# Reshaping a minibinder against a TIM barrel protein

A lone arginine sits on a target loop, away from a helix lined with greasy and acidic side chains. The target is a TIM barrel protein from Oscillospiraceae, possibly just one domain of it, and the binder had 63 residues. Every structure and binding outcome here was computed, not measured.

Target: MIFQKSAGIETLYTELPFLERFRAARADGFEFVEFWSWTDKDLAAVKAAADDAGVGISGFNGDAELSLIDPAQKTAYRAFLRHSLDAAVRIGARSVTVHSNGLGEGGRVLCPYDNLSDAVKLCTMFDTLKIAAEWAETCGVQINLEPLNVTTDHPGNFLRH

Starting binder: SARVVAISEADDDDDDEVFVMFLKRGDDGDWDLYAFRVPREDLEEFLEEHGLDPLNFSPFALR

Modelled complex:
Amino acid sequence: MIFQKSAGIETLYTELPFLERFRAARADGFEFVEFWSWTDKDLAAVKAAADDAGVGISGFNGDAELSLIDPAQKTAYRAFLRHSLDAAVRIGARSVTVHSNGLGEGGRVLCPYDNLSDAVKLCTMFDTLKIAAEWAETCGVQINLEPLNVTTDHPGNFLRH
Amino acid sequence: SARVVAISEADDDDDDEVFVMFLKRGDDGDWDLYAFRVPREDLEEFLEEHGLDPLNFSPFALR
């Protein structure tokens, strides 16, 4: 059996202040931590907490509430994803996770885009991902496109299992 | 080497395989999309062969 190497500290150790969770994860034997949003965090403090605890950062979400499949959002999405990659470099995170549809509170899909054709969704998504692949290659950060379970947790998400 | 990667369950409910999709530079320098069915037990080695970090893709994280 293979143990998971990364602790999701948005849901683990929630009895502790966020920055104290890094050391708690290390004490339990995790070599890495991950979290959700970077924009609500003090990145210098996050990096210091990870370094002091001796853990790496496996990744975080790079698209917030923006939708990768929406042609109207593509400029804003690309700019935010670029900032997310820069944040990953700043704190030494190994990856950034992105999603086809923007997610809100609790991982809720904000818009299913039922009025867009699959061709528009696919072309919009891959045009942006090819641009981001250039950035990822340059900065050494991997982009993970996460498919989601659409039956109960994420109804309306385009990229699914 | 490959960059952007997505991994999902196989369509026919086969617990022994996963579907791996990634972008990799083609011979013309453009990013091309590749897709494979990969045995779950081979996933880590397969990702490493393509220059991908398997850290977030343990067999237990793909459900």
């Amino acid at each position: 059996m293979i143990f998971q190497k990364s602790a999701g500290i948005e849901t683990l150790y929630t009895e502790l202040p966020f920055l104290e969770r890094f050391r708690a994860a290390r004490a339990d034997g995790f070599e890495f931590v991950e979290f959700w949003s970077w924009t609500d965090k003090d990145l210098a403090a996050v990096k210091a907490a990870a370094d002091d605890a001796g853990v790496g950062i496996s990744g975080f979400n790079g698209d917030a509430e923006l939708s990768l499949i929406d042609p109207a959002q593509k400029t804003a999405y690309r700019a935010f994803l670029r900032h997310s990659l820069d944040a990953a470099v700043r704190i030494g995170a190994r990856s950034v996770t992105v999603h086809s549809n923007g997610l809100g509170e609790g991982g809720r899909v904000l818009c299913p885009y039922d009025n867009l054709s699959d061709a528009v969704k696919l072309c919009t998504m891959f045009d942006t991902l090819k641009i981001a692949a250039e950035w990822a290659e340059t900065c050494g950060v991997q982009i993970n496109l996460e498919p989601l379970n659409v039956t109960t947790d994420h109804p309306g998400n385009f990229l699914r299992h | 080497s490959a960059r952007v990667v997505a991994i999902s369950e196989a369509d026919d409910d086969d617990d022994d395989e996963v579907f791996v999709m990634f972008l990799k530079r083609g011979d013309d320098g453009d990013w091309d999309l590749y897709a494979f069915r990969v045995p779950r037990e081979d996933l880590e080695e397969f990702l490493e062969e393509h220059g991908l970090d398997p850290l977030n893709f343990s067999p237990f994280a793909l459900r």

Initially, the binder's first strand paired with target Ile143 and Leu145, and its other strands covered the helix running through target Phe126 and Glu137. A binder loop spanning positions 52 to 57 formed a salt bridge to that arginine, Arg94.

## Ile7→Val, Ser8→Leu and Leu33→Trp

This mutant was expected to enhance affinity and became the running best. On the first strand, Val7 remained peripheral, while Leu8 packed against target Pro147 and Leu159. On the third, Trp33 kept leucine's contact with target Phe126 and added Leu129. Broader hydrophobic coverage may explain the gain.

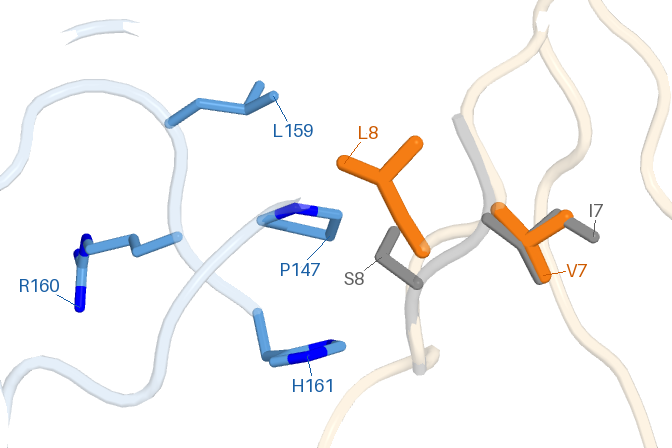
Ser8→Leu and Ile7→Val near target Pro147, Leu159 and His161, with old side chains gray, new ones orange and target residues blue. Dashes in these pictures mark polar contacts in a single prediction; the discussion ignores those that don't recur across predictions.

## Leu55→Arg and Ala61→Arg

Predicted binding was weaker. Leu55 had nestled among target Lys5, Phe32, Ser58 and Arg94; arginine kept only Phe32 and brought a probably repulsive charge near Arg94. Helical Arg61 merely grazed the target, the binder moved, and its Asn56 lost its hydrogen bonds.

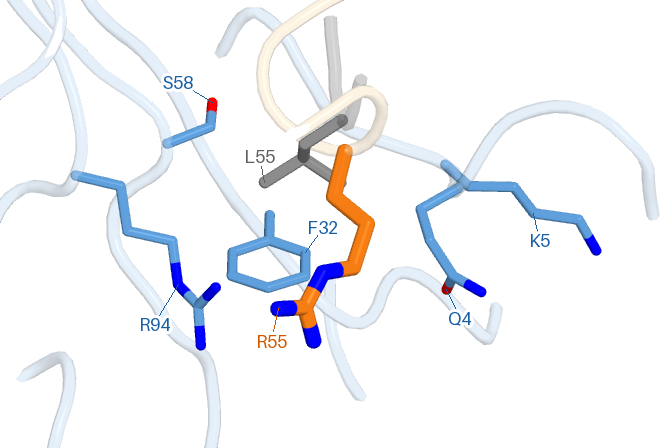
Leu55→Arg near target Phe32 and Arg94.

## Leu55→Ile and Phe60→Lys

Expected affinity held steady, and the running best stayed. Ile55 kept leucine's partners except target Arg94, while Lys60, in the second helix, gave up packing on target Ile2. Neither lost contact seemed essential.

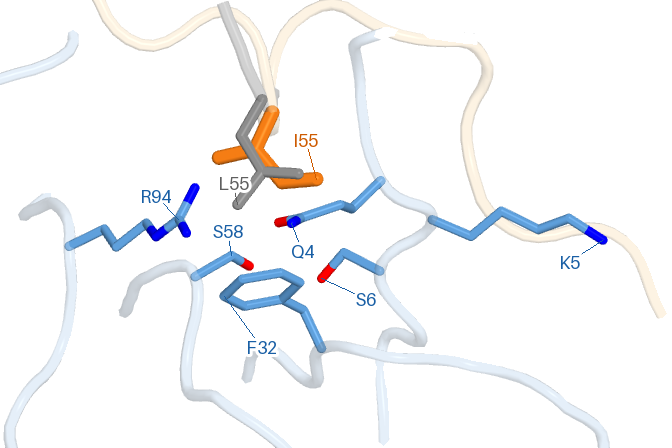
Leu55→Ile near target Lys5, Phe32 and Ser58.

## Val4→Asn, Leu23→Val and Trp33→Phe

Predicted binding fell sharply, with no reliable placement of the binder. All three original residues had touched target Leu129, so polar or smaller replacements plausibly left that hydrophobic patch poorly covered.

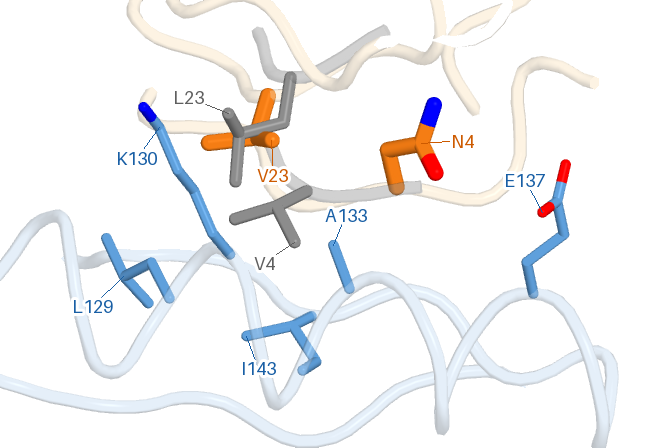
Val4→Asn and Leu23→Val near target Leu129, Lys130 and Ile143.

## Arg3→Asp, Leu52→Tyr and Leu55→His

These loop changes were expected to reduce affinity greatly, and no convincing complex emerged. Arg3 had lain against target Glu137, which could repel aspartate. His55 put a polar ring where leucine had packed, while Leu52 had only brushed target Gln142.

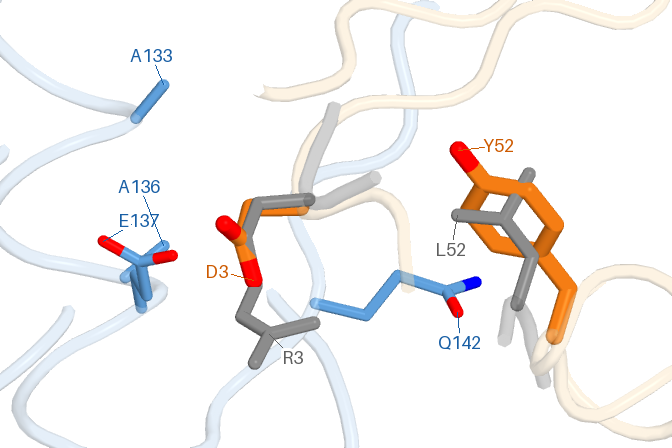
Arg3→Asp and Leu52→Tyr near target Glu137 and Gln142.

## Val4→Met, Leu23→Trp and Leu55→Phe

Modelled binding was much weaker. Met4 added target Ala132, Trp23 traded Lys130 for Phe126, and Phe55 traded Lys5 for Gln4. The extra bulk may have displaced the binder, whose Trp33 left target Leu129 and whose Asn56 lost its hydrogen bonds.

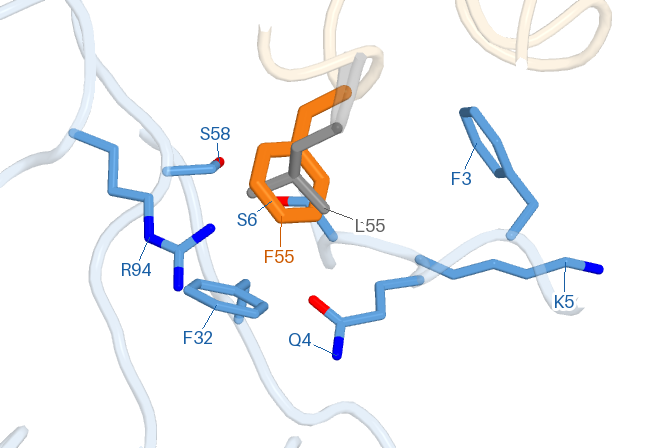
Leu55→Phe near target Gln4, Phe32 and Arg94.

## Arg3→Lys, Ala6→Ser and Trp33→Pro

Predicted affinity was essentially unchanged, so the mutant was set aside. Lys3 lost arginine's backbone bond to target Ile143, while Ser6 bonded to the backbone of target Leu145. Pro33 scarcely reached target Phe126, which binder Leu23 now covered in place of Met21. These gains may have offset losing tryptophan.

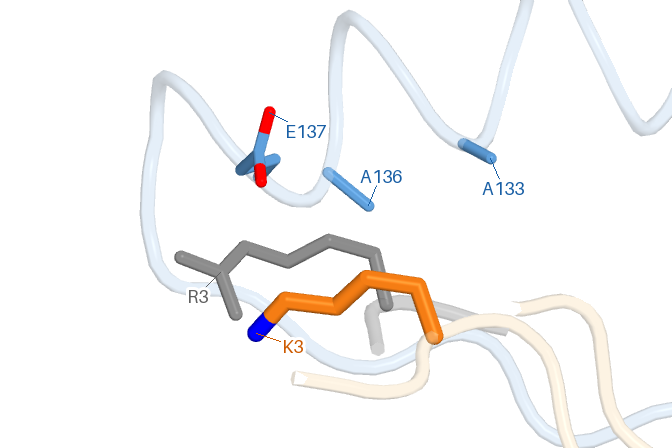
Arg3→Lys near target Ala136 and Glu137.

## Glu44→Asp, Asp53→Thr and Phe57→Lys

This combination was expected to reduce affinity. Thr53 could not keep the salt bridge to target Arg94, and Lys57 abandoned packing on target Asn144. Helical Asp44 reached target Phe3, but the binder shifted and its Leu55 lost most of its packing.

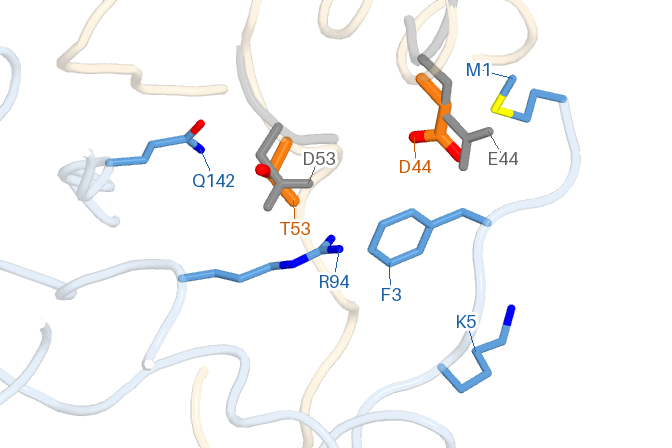
Asp53→Thr and Glu44→Asp near target Phe3, Arg94 and Gln142.

## Asp53→Asn, Leu55→Phe and Phe57→Met

Computed binding weakened. Asn53 exchanged the salt bridge with target Arg94 for an added hydrogen bond to Gln142. Phe55 gained a backbone bond to target Asn144, but Met57 only skimmed that residue, and the binder moved. Losing the charge at 53 may have contributed.

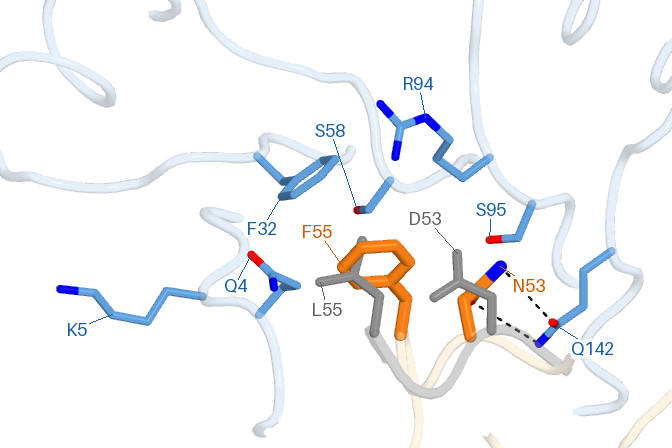
Leu55→Phe and Asp53→Asn near target Phe32, Arg94 and Gln142.

## Arg3→Ile, Ala6→Ser and Trp31→Phe

No real change in affinity was predicted, and nothing carried forward. Despite a shift, Ile3 added packing on target Ala133 and Gln142, and Ser6 again bonded to target Leu145. Third-strand Phe31 kept tryptophan's packing but lacked its hydrogen bond to target Glu134.

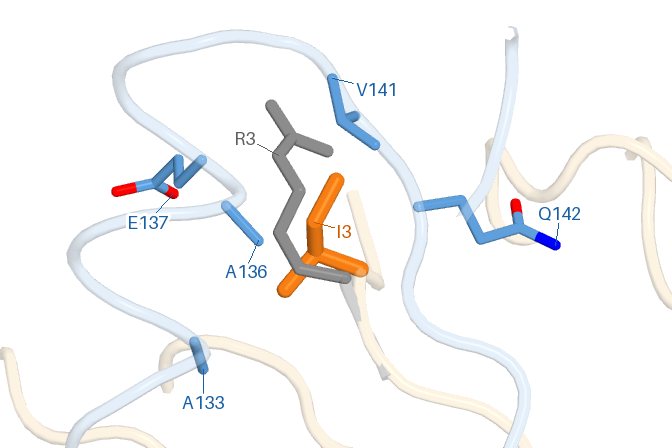
Arg3→Ile near target Ala133, Glu137 and Gln142.

## Arg25→Thr, Leu52→Tyr and Arg63→Tyr

Expected affinity dropped steeply, with no dependable binding position. Second-strand Arg25 had paired with target Glu134 and Glu137, which neutral threonine cannot do. Leu52 and terminal Arg63 had made little or no contact, so their part is unclear.

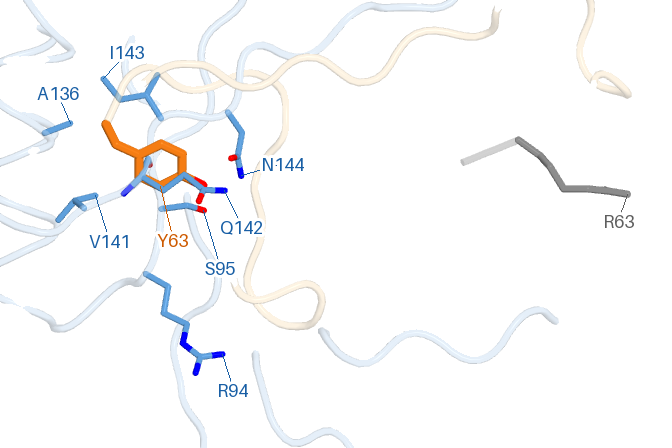
Arg63→Tyr overlaid on the earlier pose, near target Arg94 and Gln142.

## Leu52→Pro and Asn56→Arg

Predicted binding was far weaker, and the binder's placement was uncertain. Asn56 had hydrogen-bonded to target Ser58 and Ser95. Arginine may be too long there, and proline could have distorted the loop.

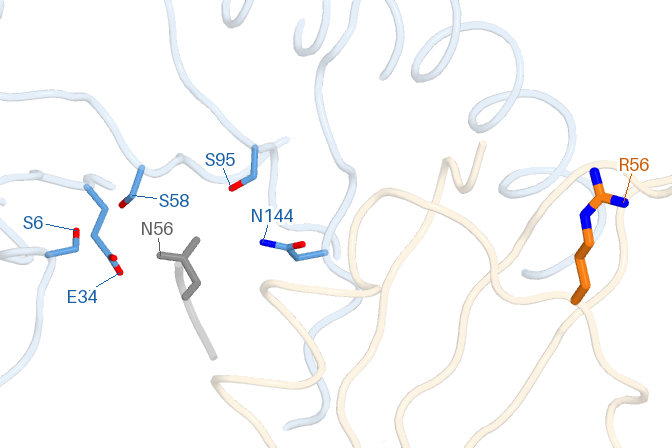
Asn56→Arg overlaid on the earlier pose, near target Ser58 and Ser95.

## Arg3→Gln and Pro59→Asn

The pair was expected to enhance affinity and became the running best. Gln3 left target Glu137 and hydrogen-bonded to the backbone of Val141 and Ile143, while binder Val4 gained a backbone bond to Ile143. This suggests tighter strand pairing. Asn59, like proline, made no steady contact but might have affected the second helix.

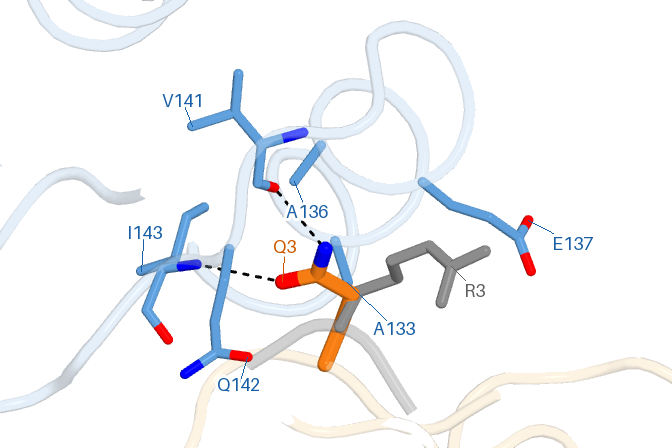
Arg3→Gln near target Val141 and Ile143.

## Met21→Val, Trp31→Tyr and Phe57→Asp

A large loss of affinity was predicted. Second-strand Val21 no longer reached target Phe126, and Asp57 lost packing on target Asn144. Tyr31 switched its hydrogen bond from target Glu134 to Glu137 and the Ala133 backbone. The binder shifted, breaking the new bonds from its Gln3 and Val4.

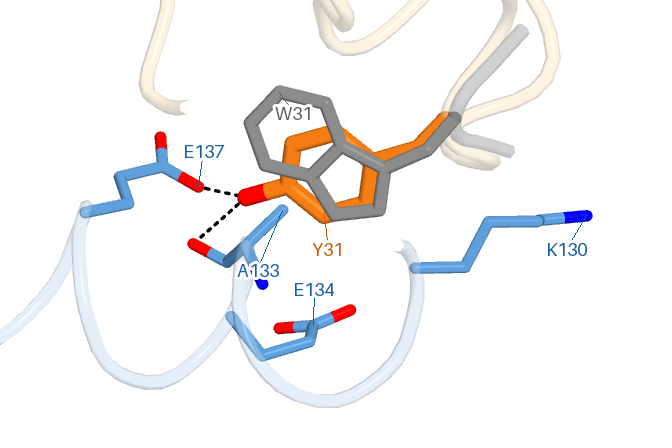
Trp31→Tyr near target Ala133, Glu134 and Glu137.

## Leu23→Gln, Arg25→Lys and Leu55→Glu

Modelled binding deteriorated badly, leaving no trustworthy complex. Lys25 preserved its charge, but Leu23 had covered target Leu129 and Lys130, and Leu55 target Phe32. Making both leucines polar was the likelier problem.

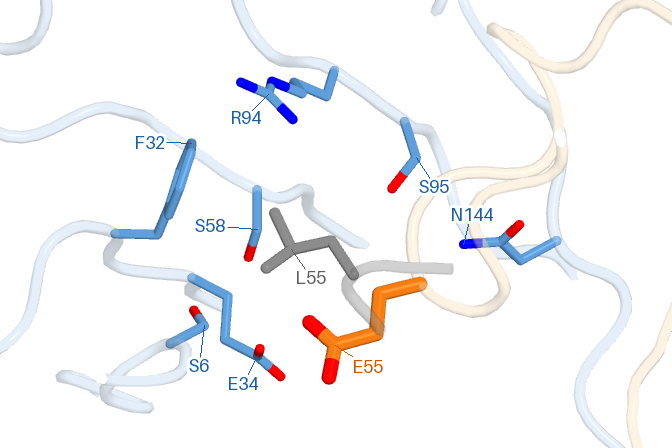
Leu55→Glu overlaid on the earlier pose, near target Phe32 and Arg94.

## Val7→Leu, Glu9→Asp and Glu44→Asn

These changes were expected to reduce affinity substantially. Leu7 and Asp9 only brushed the target around His161, and Asn44 grazed target Phe3. The binder moved, and its Gln3 and Val4 lost their hydrogen bonds. Such marginal contacts do not explain why.

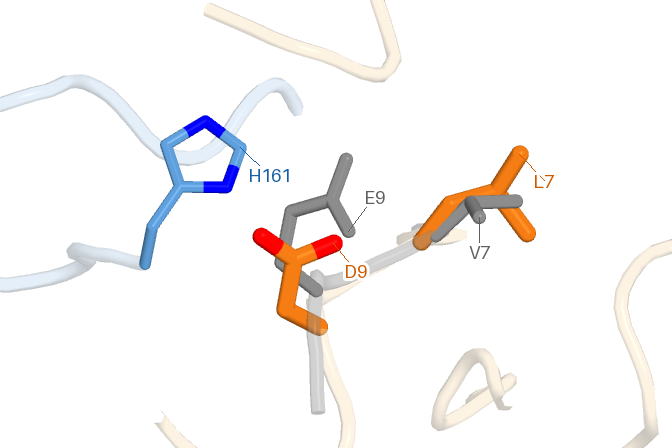
Val7→Leu and Glu9→Asp near target His161.

## Val4→Phe, Leu55→Val and Ser58→Thr

Predicted binding was much weaker. Phe4 reached target Leu145 but lost Ala133 and Ile143, and neighbouring Gln3 lost its hydrogen bonds. Val55 retained leucine's packing and helical Thr58 stayed marginal, making the bulky ring the main suspect.

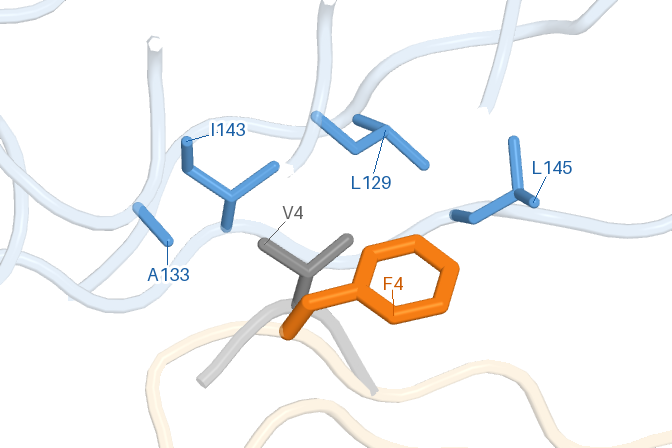
Val4→Phe near target Leu129, Ile143 and Leu145.

## Arg25→Lys, Ser58→Gln and Phe60→Tyr

Predicted binding was stronger, making this the running best. Lys25 kept the salt bridge to target Glu134, though not Glu137. Where serine had scarcely touched, Gln58 hydrogen-bonded to the backbone of target Phe3 and Lys5. Tyr60 packed on target His161, where phenylalanine had no steady contact. The second helix apparently became another anchor.

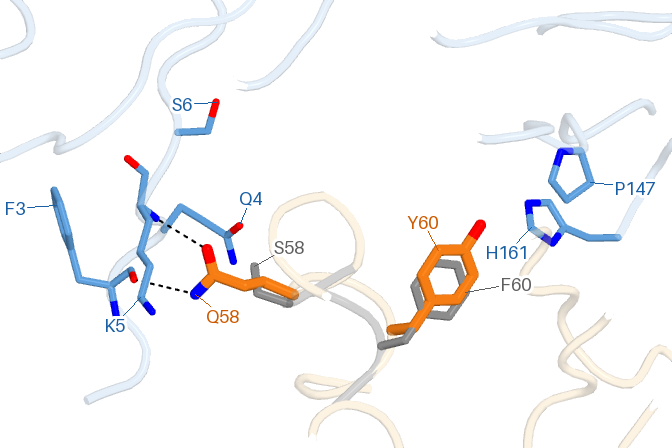
Ser58→Gln and Phe60→Tyr near target Phe3, Lys5 and His161.

## What the target wants

That last mutant was the overall best, with a confidently modelled interface and far stronger predicted binding than the start. It carried Arg3→Gln, Ile7→Val, Ser8→Leu, Arg25→Lys, Leu33→Trp, Ser58→Gln, Pro59→Asn and Phe60→Tyr.

Final binder: SAQVVAVLEADDDDDDEVFVMFLKKGDDGDWDWYAFRVPREDLEEFLEEHGLDPLNFQNYALR

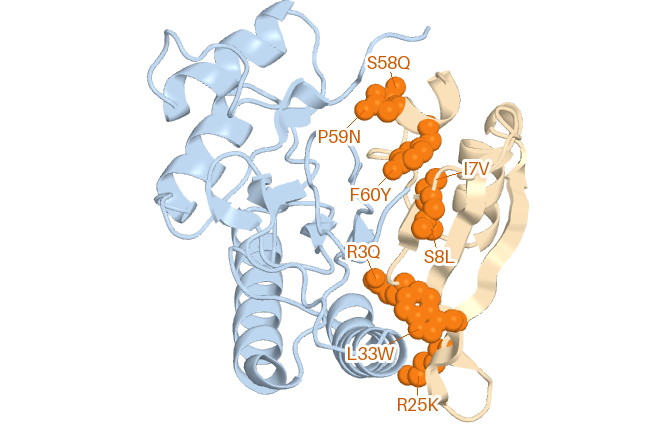
The final complex, with the target pale blue, the binder pale orange and changed side chains as orange spheres.

Because changes came in groups, individual preferences remain inferences. The predictions favor a binder strand paired with target Ile143 and Leu145, with glutamine at 3, compact valine at 4 and leucine at 8. Over the target helix, they favor hydrophobic Met21 and Leu23, an aromatic ring at 31 and a positive charge at 25 facing target Glu134. Trp33 suited this patch but was replaceable in one combination.

In the binder's loop, they favor Asp53 against target Arg94, leucine or isoleucine at 55, Asn56 between the target serines, and Phe57 on target Asn144. Gln58 and Tyr60 extended the interface to both ends of the target chain.

The predictions argue against enlarging position 4, placing charged or aromatic residues at 55, making the leucine contacts polar, and removing the charges at 25 or 53.